User: An arginine juts from a helix of my target, a STAS domain-containing protein, beside a hydrophobic patch. How does my nanobody meet this site?

Target: MEIRTLFDEVPYEFALEGRLDTNTAPQLEDFVGDLYAQAVSDIVVDMKKCDFVSSAGLRVIVAMQKRASSSNGSLVFRHVQDEVMDVFQMTGFDKILTFV

Starting nanobody: QVQLVETGGGLVQTGGSLRLSCKASGRTSSIAIMGWFRQAPGKERDFVAKISRRDGSTTYADSVKGRFTISRDNASNMVYLLMNNLKPEDTAVYYCAASAFRFDWDDDEDWYLYWGQGTQVTVSS

Modelled complex:
């Protein structure tokens, strides 16, 4: 999975490219951990090229949402593919996450 | 978006009973599961019980099965934990928690987005 920075100011925007699964979820966790250490509080995630999210990936997304809520920041997802949106809807993430 | 407030904690003797209550307010229609966790001094926070708002199904930690009962009142947005036959090892801060997710892959606290401030339960010998 590739994580590609699209905009590095406010909001900080990055793209996920590939699969967010058990093997790649730690990569996302480390990446956003570095952003949080830099006091980034407003994040946009572009998912145009992300075609799969596993439970391991969803766990990282939950942690990101918890951080956004506790820091009075924002977390927004863009260009979610139909298959991934189906997963969000089945799991209830569609009621919690913000999409544009 | 969801606030949880626990009540009913206190001091009780071994073998006694307590009923904890948790009231949910705010965007409560987004809650799919409510549960209880507890944290004893010097220990990690552990799962106690959960109940589904949709069908009322329940899951209990092995350490409390047969002694504790979780129940709900969806109309009032309440969840209860009836704790019978209390033991000194049940001494902990008890937290009400809520999850918006329609499933719970495990009893891990990571899936719970909303938490109360906790209520102390102390069981004296």
């Amino acid at each position: 999975m590739e994580i590609r920075t699209l905009f590095d100011e406010v909001p900080y925007e990055f793209a996920l490219e590939g699969r967010l699964d058990t093997n790649t979820a730690p990569q996302l966790e480390d990446f956003v951990g570095d952003l949080y250490a830099q006091a980034v509080s407003d994040i946009v995630v572009d998912m145009k090229k992300c075609d799969f999210v596993s439970s391991a990936g969803l766990r990282v997304i939950v942690a990101m949402q918890k951080r956004a809520s506790s820091s009075n920041g924002s977390l927004v997802f863009r260009h979610v593919q139909d298959e991934v949106m189906d997963v969000f809807q089945m799991t209830g993430f569609d009621k919690i996450l913000t999409f544009v | 978006q969801v606030q949880l407030v626990e009540t009913g904690g206190g001091l009780v003797q071994t073998g006694g009973s307590l009923r904890l209550s948790c009231k949910a307010s705010g965007r409560t229609s987004s809650i799919a599961i409510m549960g209880w966790f507890r944290q004893a001094p010097g220990k990690e926070r552990d799962f106690v019980a959960k109940i589904s708002r949709r069908d009322g199904s329940t899951t209990y930690a092995d350490s409390v099965k047969g002694r504790f009962t979780i129940s709900r009142d969806n109309a009032s947005n309440m969840v209860y934990l009836l704790m019978n036959n209390l033991k000194p090892e049940d001494t902990a801060v008890y937290y009400c928690a809520a999850s918006a997710f329609r499933f719970d892959w495990d009893d891990d606290e990571d899936w719970y987005l909303y938490w109360g401030q906790g209520t102390q339960v102390t069981v004296s010998s």

Expert: Mostly through CDR3. Numbering each chain sequentially, the binder's Asp106, Asp108 and Asp110 form salt bridges with that arginine, Arg59. Binder Phe101, Trp105 and Trp111 cover the patch, which includes target Leu58, Val62, Phe93 and Ile96. All structures and outcomes here are computed rather than measured, so real binding may differ.

User: What does Arg27Val/Trp111Glu do to the binder?

Expert: It is expected to hurt. In the parent sequence, meaning the best design so far, Arg27 grazes target Lys95, while Trp111 rests against target Leu58, Arg59 and Val62. The variant cannot be placed reliably, and either mutation could be responsible.

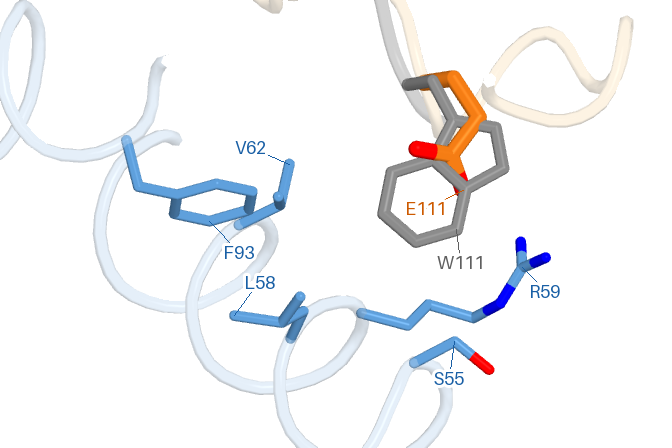
Trp111Glu overlaid on the parent's pose, with the old side chain gray, the new one orange, and target Ser55, Leu58, Arg59, Val62 and Phe93 blue. In every panel, a dashed line is a polar contact in that particular model; some don't hold up in repeat predictions, and the text doesn't count them.

User: And Trp111Glu alone?

Expert: This too is predicted to diminish binding, with no dependable pose. Glutamate might seem a partner for target Arg59, but it probably cannot replace the broad ring covering target Leu58 and Val62.

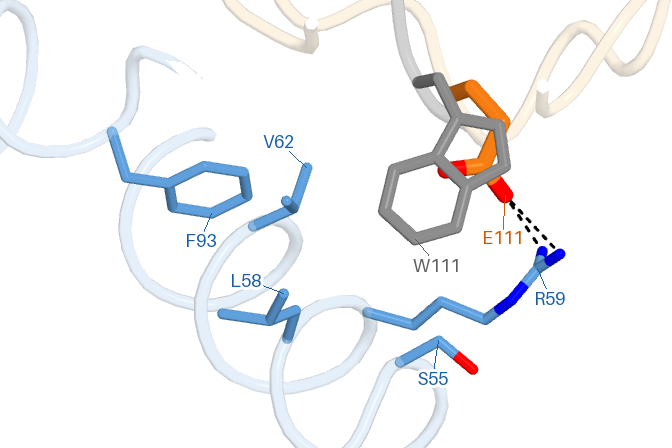
Trp111Glu beside target Ser55, Leu58, Arg59, Val62 and Phe93.

User: How about Phe101Met/Leu113Lys?

Expert: The pair is expected to hurt. Binder Phe101 lies against target Val62, Phe93 and Ile96, and binder Leu113 against target Lys66 and Ile96. The new contacts are uncertain. A flexible methionine may fit less well, or the added lysine may repel target Lys66.

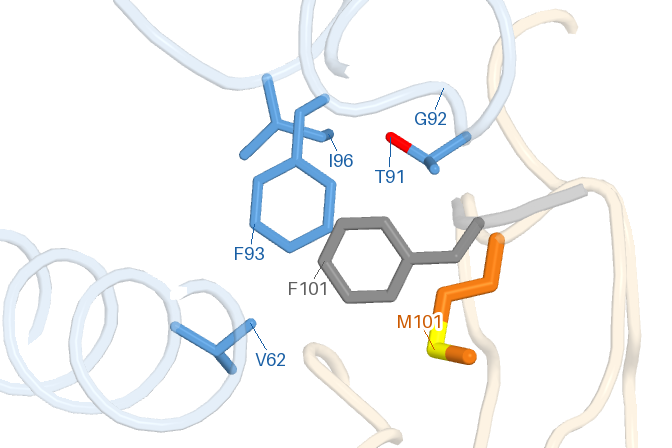
Phe101Met overlaid on the parent's pose, near target Val62, Phe93 and Ile96.

User: What happens with Asp108Glu/Tyr112Lys?

Expert: Predicted binding diminishes. In the parent sequence, Asp108 pairs with target Arg59, and the backbone of Tyr112 hydrogen-bonds to target Lys66. The variant has no clear placement, so a longer acid fitting poorly and a positive charge near Lys66 are both only possible causes.

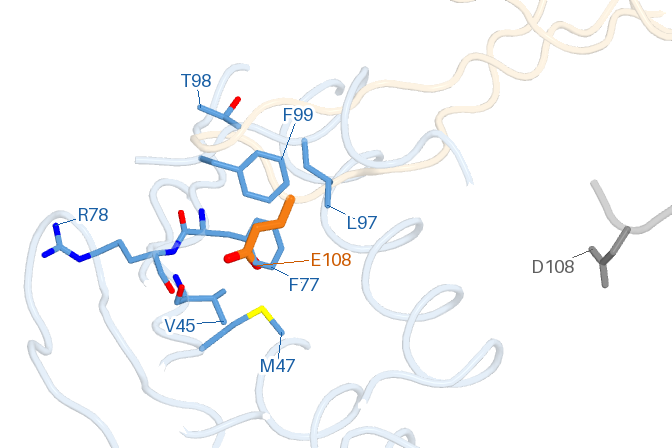
Asp108Glu overlaid on the parent's pose, with target residues including Val45, Met47, Phe77 and Arg78.

User: What about Phe101Leu?

Expert: It is expected to help greatly, and this variant becomes the parent sequence. Leucine keeps the contacts with target Phe93 and Ile96 and trades target Val62 for Gly92. Binder Trp111 now reaches target Phe93, while binder Phe103 leaves target Thr91. The smaller, branched hydrophobe may let the loop settle more snugly.

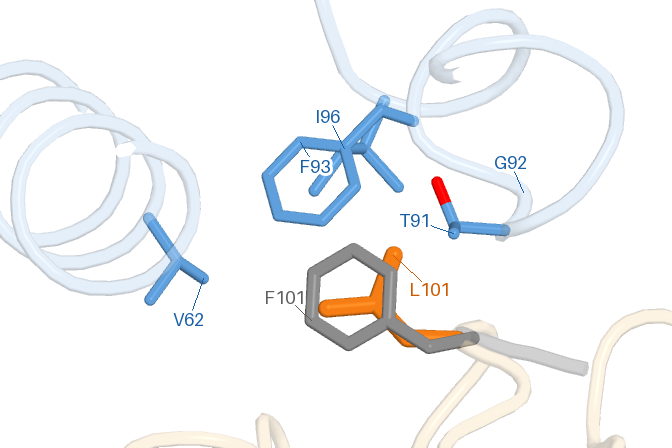
Phe101Leu among target Val62, Thr91, Gly92, Phe93 and Ile96.

User: How does Ser52Arg/Arg102Pro fare?

Expert: It is predicted to diminish binding sharply. Binder position 52, in CDR2, has no lasting contact before or after. Binder Arg102 hydrogen-bonds to the backbone of target Gln89 and Met90, and its own backbone bonds to that of target Thr91. Proline, which lacks an amide hydrogen, only leans on target Thr91 and Gly92, and binder Trp111 loses target Phe93. Proline is the likelier cause, though this pair cannot prove it.

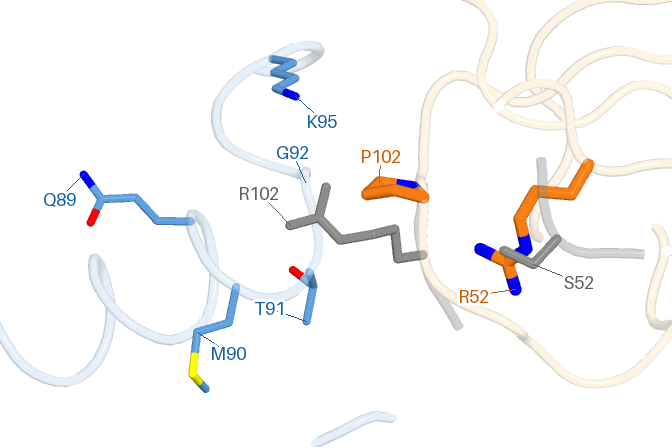
Arg102Pro and Ser52Arg, with target Gln89, Met90, Thr91, Gly92 and Lys95.

User: And Ser30Asp?

Expert: This mutation is expected to help, and it is carried forward. The CDR1 serine has no regular partner, whereas aspartate brushes target Lys95. With so light a contact, charge attraction is a plausible explanation.

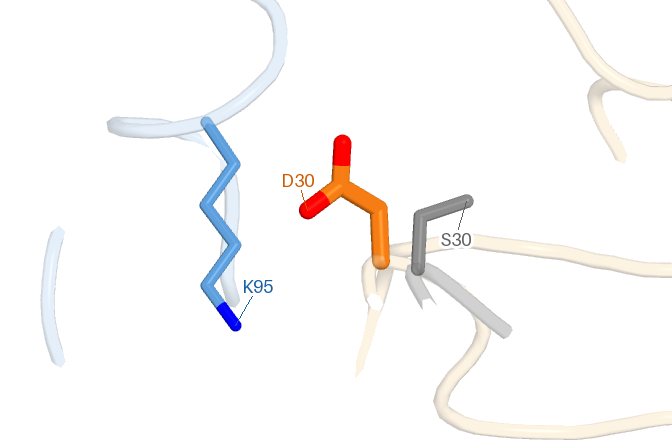
Ser30Asp near target Lys95.

User: What does Leu101Arg do?

Expert: It is expected to hurt badly. Leucine nestles against target Gly92, Phe93 and Ile96, but with arginine no convincing complex emerges. Burying a long, charged side chain in that hydrophobic spot is probably costly.

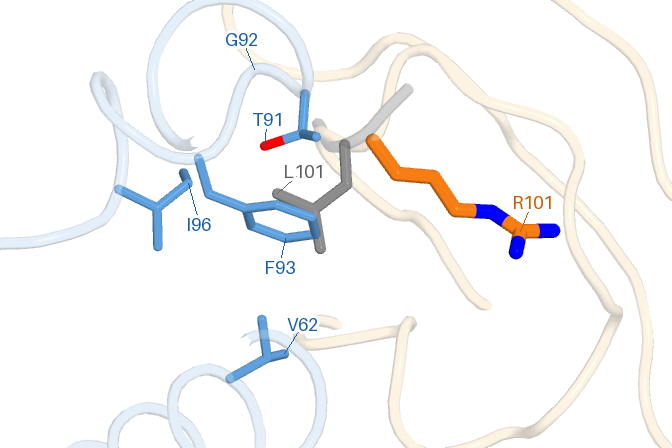
Leu101Arg beside target Val62, Gly92, Phe93 and Ile96.

User: What about Arg102Pro by itself?

Expert: Predicted binding diminishes steeply, so proline needs no second mutation to do harm. The parent's hydrogen bonds to target Gln89, Met90 and Thr91 give way to an uncertain pose. Proline likely disrupts the backbone pairing with Thr91 or bends the loop unfavorably.

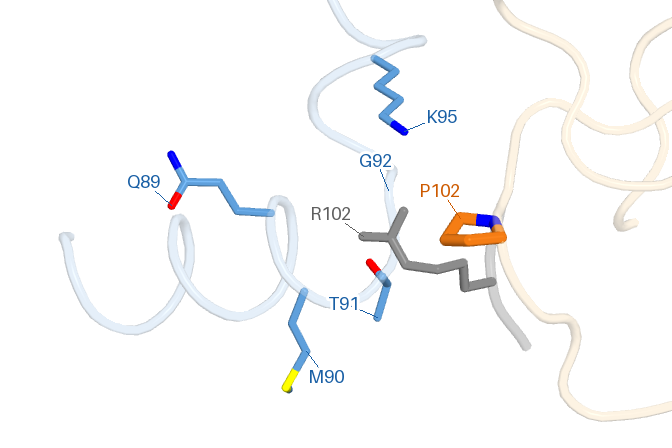
Arg102Pro alongside target Gln89, Met90 and Thr91.

User: How does Ala100Gly compare?

Expert: It is expected to hurt. Alanine skims target Thr91, Gly92 and Ile96, while glycine skims only Gly92, and binder Arg102 loses its bond to target Met90. Removing the methyl group may both reduce contact and loosen the loop.

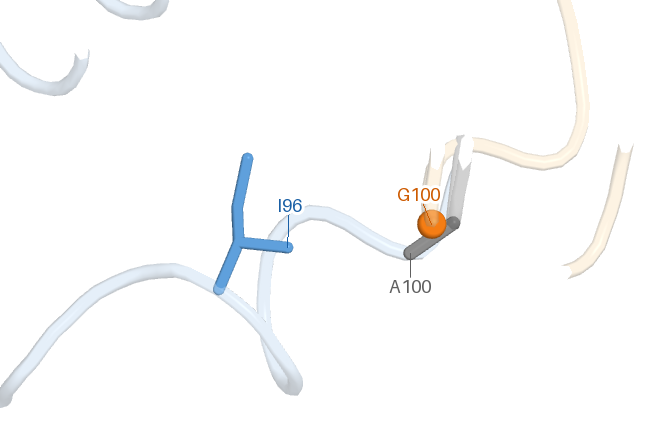
Ala100Gly near target Ile96.

User: And Leu101Tyr/Asp108Glu?

Expert: Together they are predicted to diminish binding greatly. The parent's Leu101 sits on target Gly92, Phe93 and Ile96, and its Asp108 lies against target Arg59 in a salt bridge. The variant has no trustworthy pose. Tyrosine may be too bulky and polar here, but the glutamate could contribute too.

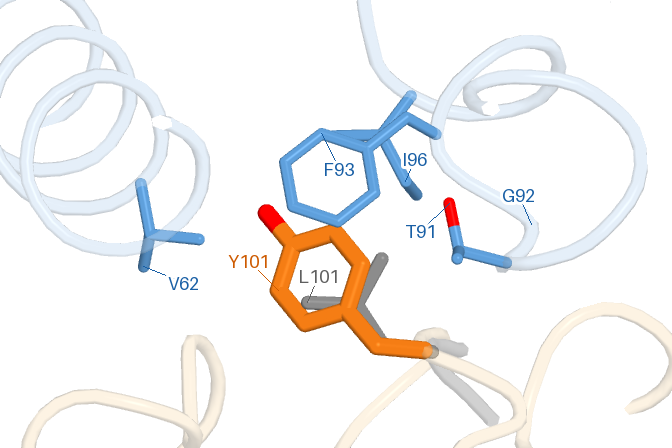
Leu101Tyr with target Val62, Gly92, Phe93 and Ile96.

User: What comes of Ala100Phe/Arg102Ile?

Expert: This variant is predicted to boost binding and becomes the parent sequence. Phenylalanine presses against target Lys95 and Ile96, where alanine made only glancing contacts. Isoleucine gives up the bonds to target Gln89 and Met90, but keeps the backbone pairing with target Thr91 and rests against that residue. A positive charge near target Lys95 is also gone, and binder Asp30 meets that lysine more fully. Better packing and less repulsion may both matter, and neither mutation can be credited alone.

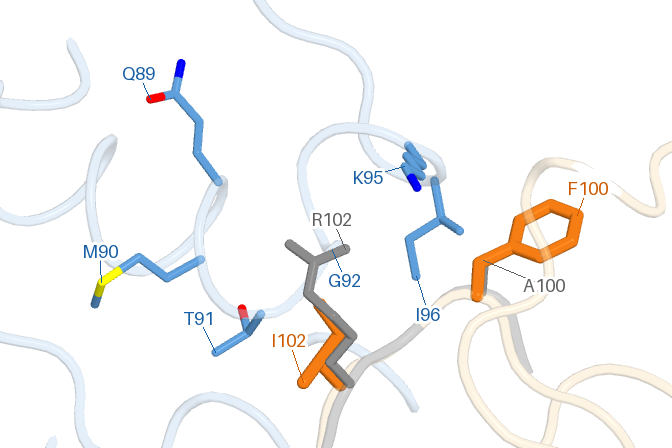
Arg102Ile and Ala100Phe with target Gln89, Met90, Thr91, Lys95 and Ile96.

User: How about Ser99Thr/Phe103Ile?

Expert: The pair is expected to help, and both mutations join the parent sequence. Neither binder position touches the target consistently before or after, so the contacts do not explain the gain.

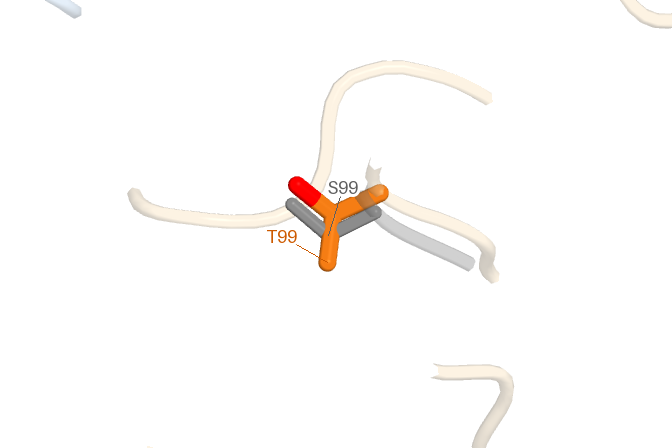
Ser99Thr, with no target residue close enough to be drawn.

User: What does Asp30Ser/Asp108Ile do?

Expert: Predicted binding is about unchanged, and the parent sequence stays. Serine lets go of target Lys95, as does binder Phe100, and binder Leu101 loses a contact that the parent now makes with target Val62. Isoleucine still lies against target Arg59 but cannot form a salt bridge, and binder Asp106 loses its bridge too. Binder Asp110 gains packing against Arg59, which may compensate in part. These charged contacts appear dispensable, at least in this combination.

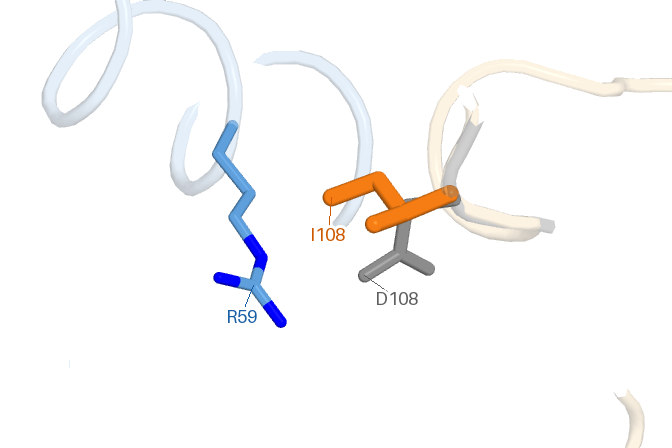
Asp108Ile next to target Arg59.

User: And Leu101Asp/Ile102Val?

Expert: That is expected to hurt severely. The parent's Leu101 contacts target Val62, Gly92, Phe93 and Ile96, and its Ile102 pairs with target Thr91, whereas the variant's position is unresolved. A charge in the hydrophobic patch seems more disruptive than shortening isoleucine to valine, though the two effects are not separated.

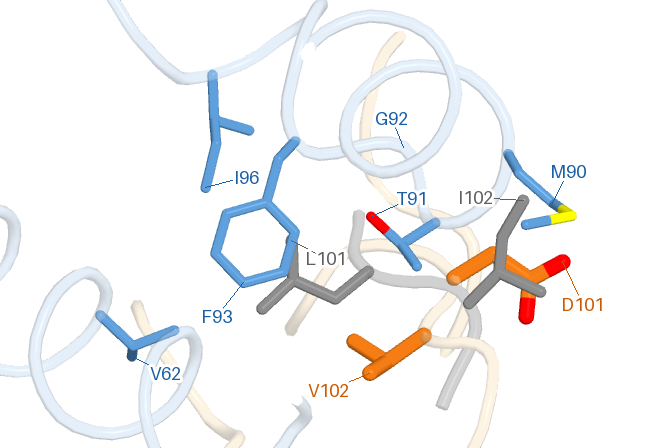
Leu101Asp and Ile102Val with target Val62, Thr91, Phe93 and Ile96.

User: What about Trp111Asp/Tyr112Lys?

Expert: Binding is predicted to diminish markedly. Binder Trp111 spans target Leu58, Arg59, Val62 and Phe93, and the backbone of binder Tyr112 bonds to target Lys66. No reliable arrangement replaces these contacts. Losing the ring is a likely cause, given Trp111Glu, but the lysine may add to the damage.

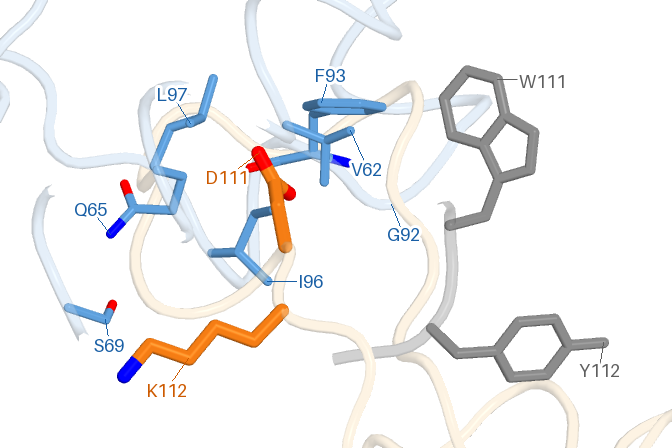
Trp111Asp and Tyr112Lys overlaid on the parent's pose, with target residues including Val62, Gln65, Phe93 and Ile96.

User: Which design comes out best overall?

Expert: The one carrying Ser30Asp/Ser99Thr/Ala100Phe/Phe101Leu/Arg102Ile/Phe103Ile. It is predicted to bind far better than the starting nanobody, with a confidently modelled interface.

Its sequence is: QVQLVETGGGLVQTGGSLRLSCKASGRTSDIAIMGWFRQAPGKERDFVAKISRRDGSTTYADSVKGRFTISRDNASNMVYLLMNNLKPEDTAVYYCAATFLIIDWDDDEDWYLYWGQGTQVTVSS

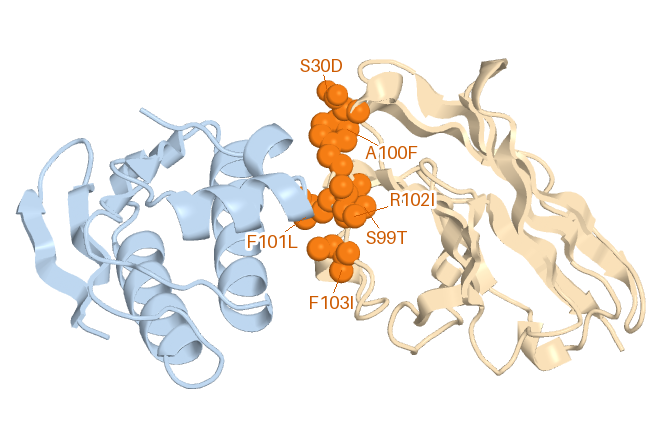
The whole final complex, with the target pale blue, the binder pale orange and the side chains that differ from the start as orange spheres.

User: So what does this target want from a binder?

Expert: The predictions favor a hydrophobic CDR3 surface over target Leu58, Val62, Phe93 and Ile96. The clearest preferences are a compact leucine at binder position 101 and a broad tryptophan at 111. Binder Trp105 also covers target Ser55, Leu58 and Thr91, though no variant tests it.

At binder position 102, they favor a residue whose backbone can pair with target Thr91, and isoleucine does well there together with phenylalanine at 100. Around the rim, binder Asp30 suits target Lys95, and the backbone at binder positions 110 and 112 engages target Lys66. The binder's aspartates at 106, 108 and 110 surround target Arg59, although not every salt bridge appears necessary.

The predictions argue against a charge at binder position 101, an acid at 111, proline at 102 and glycine at 100. Tyrosine at 101, glutamate at 108 and lysine at 112 or 113 are also suspect, but only on the evidence of paired mutations.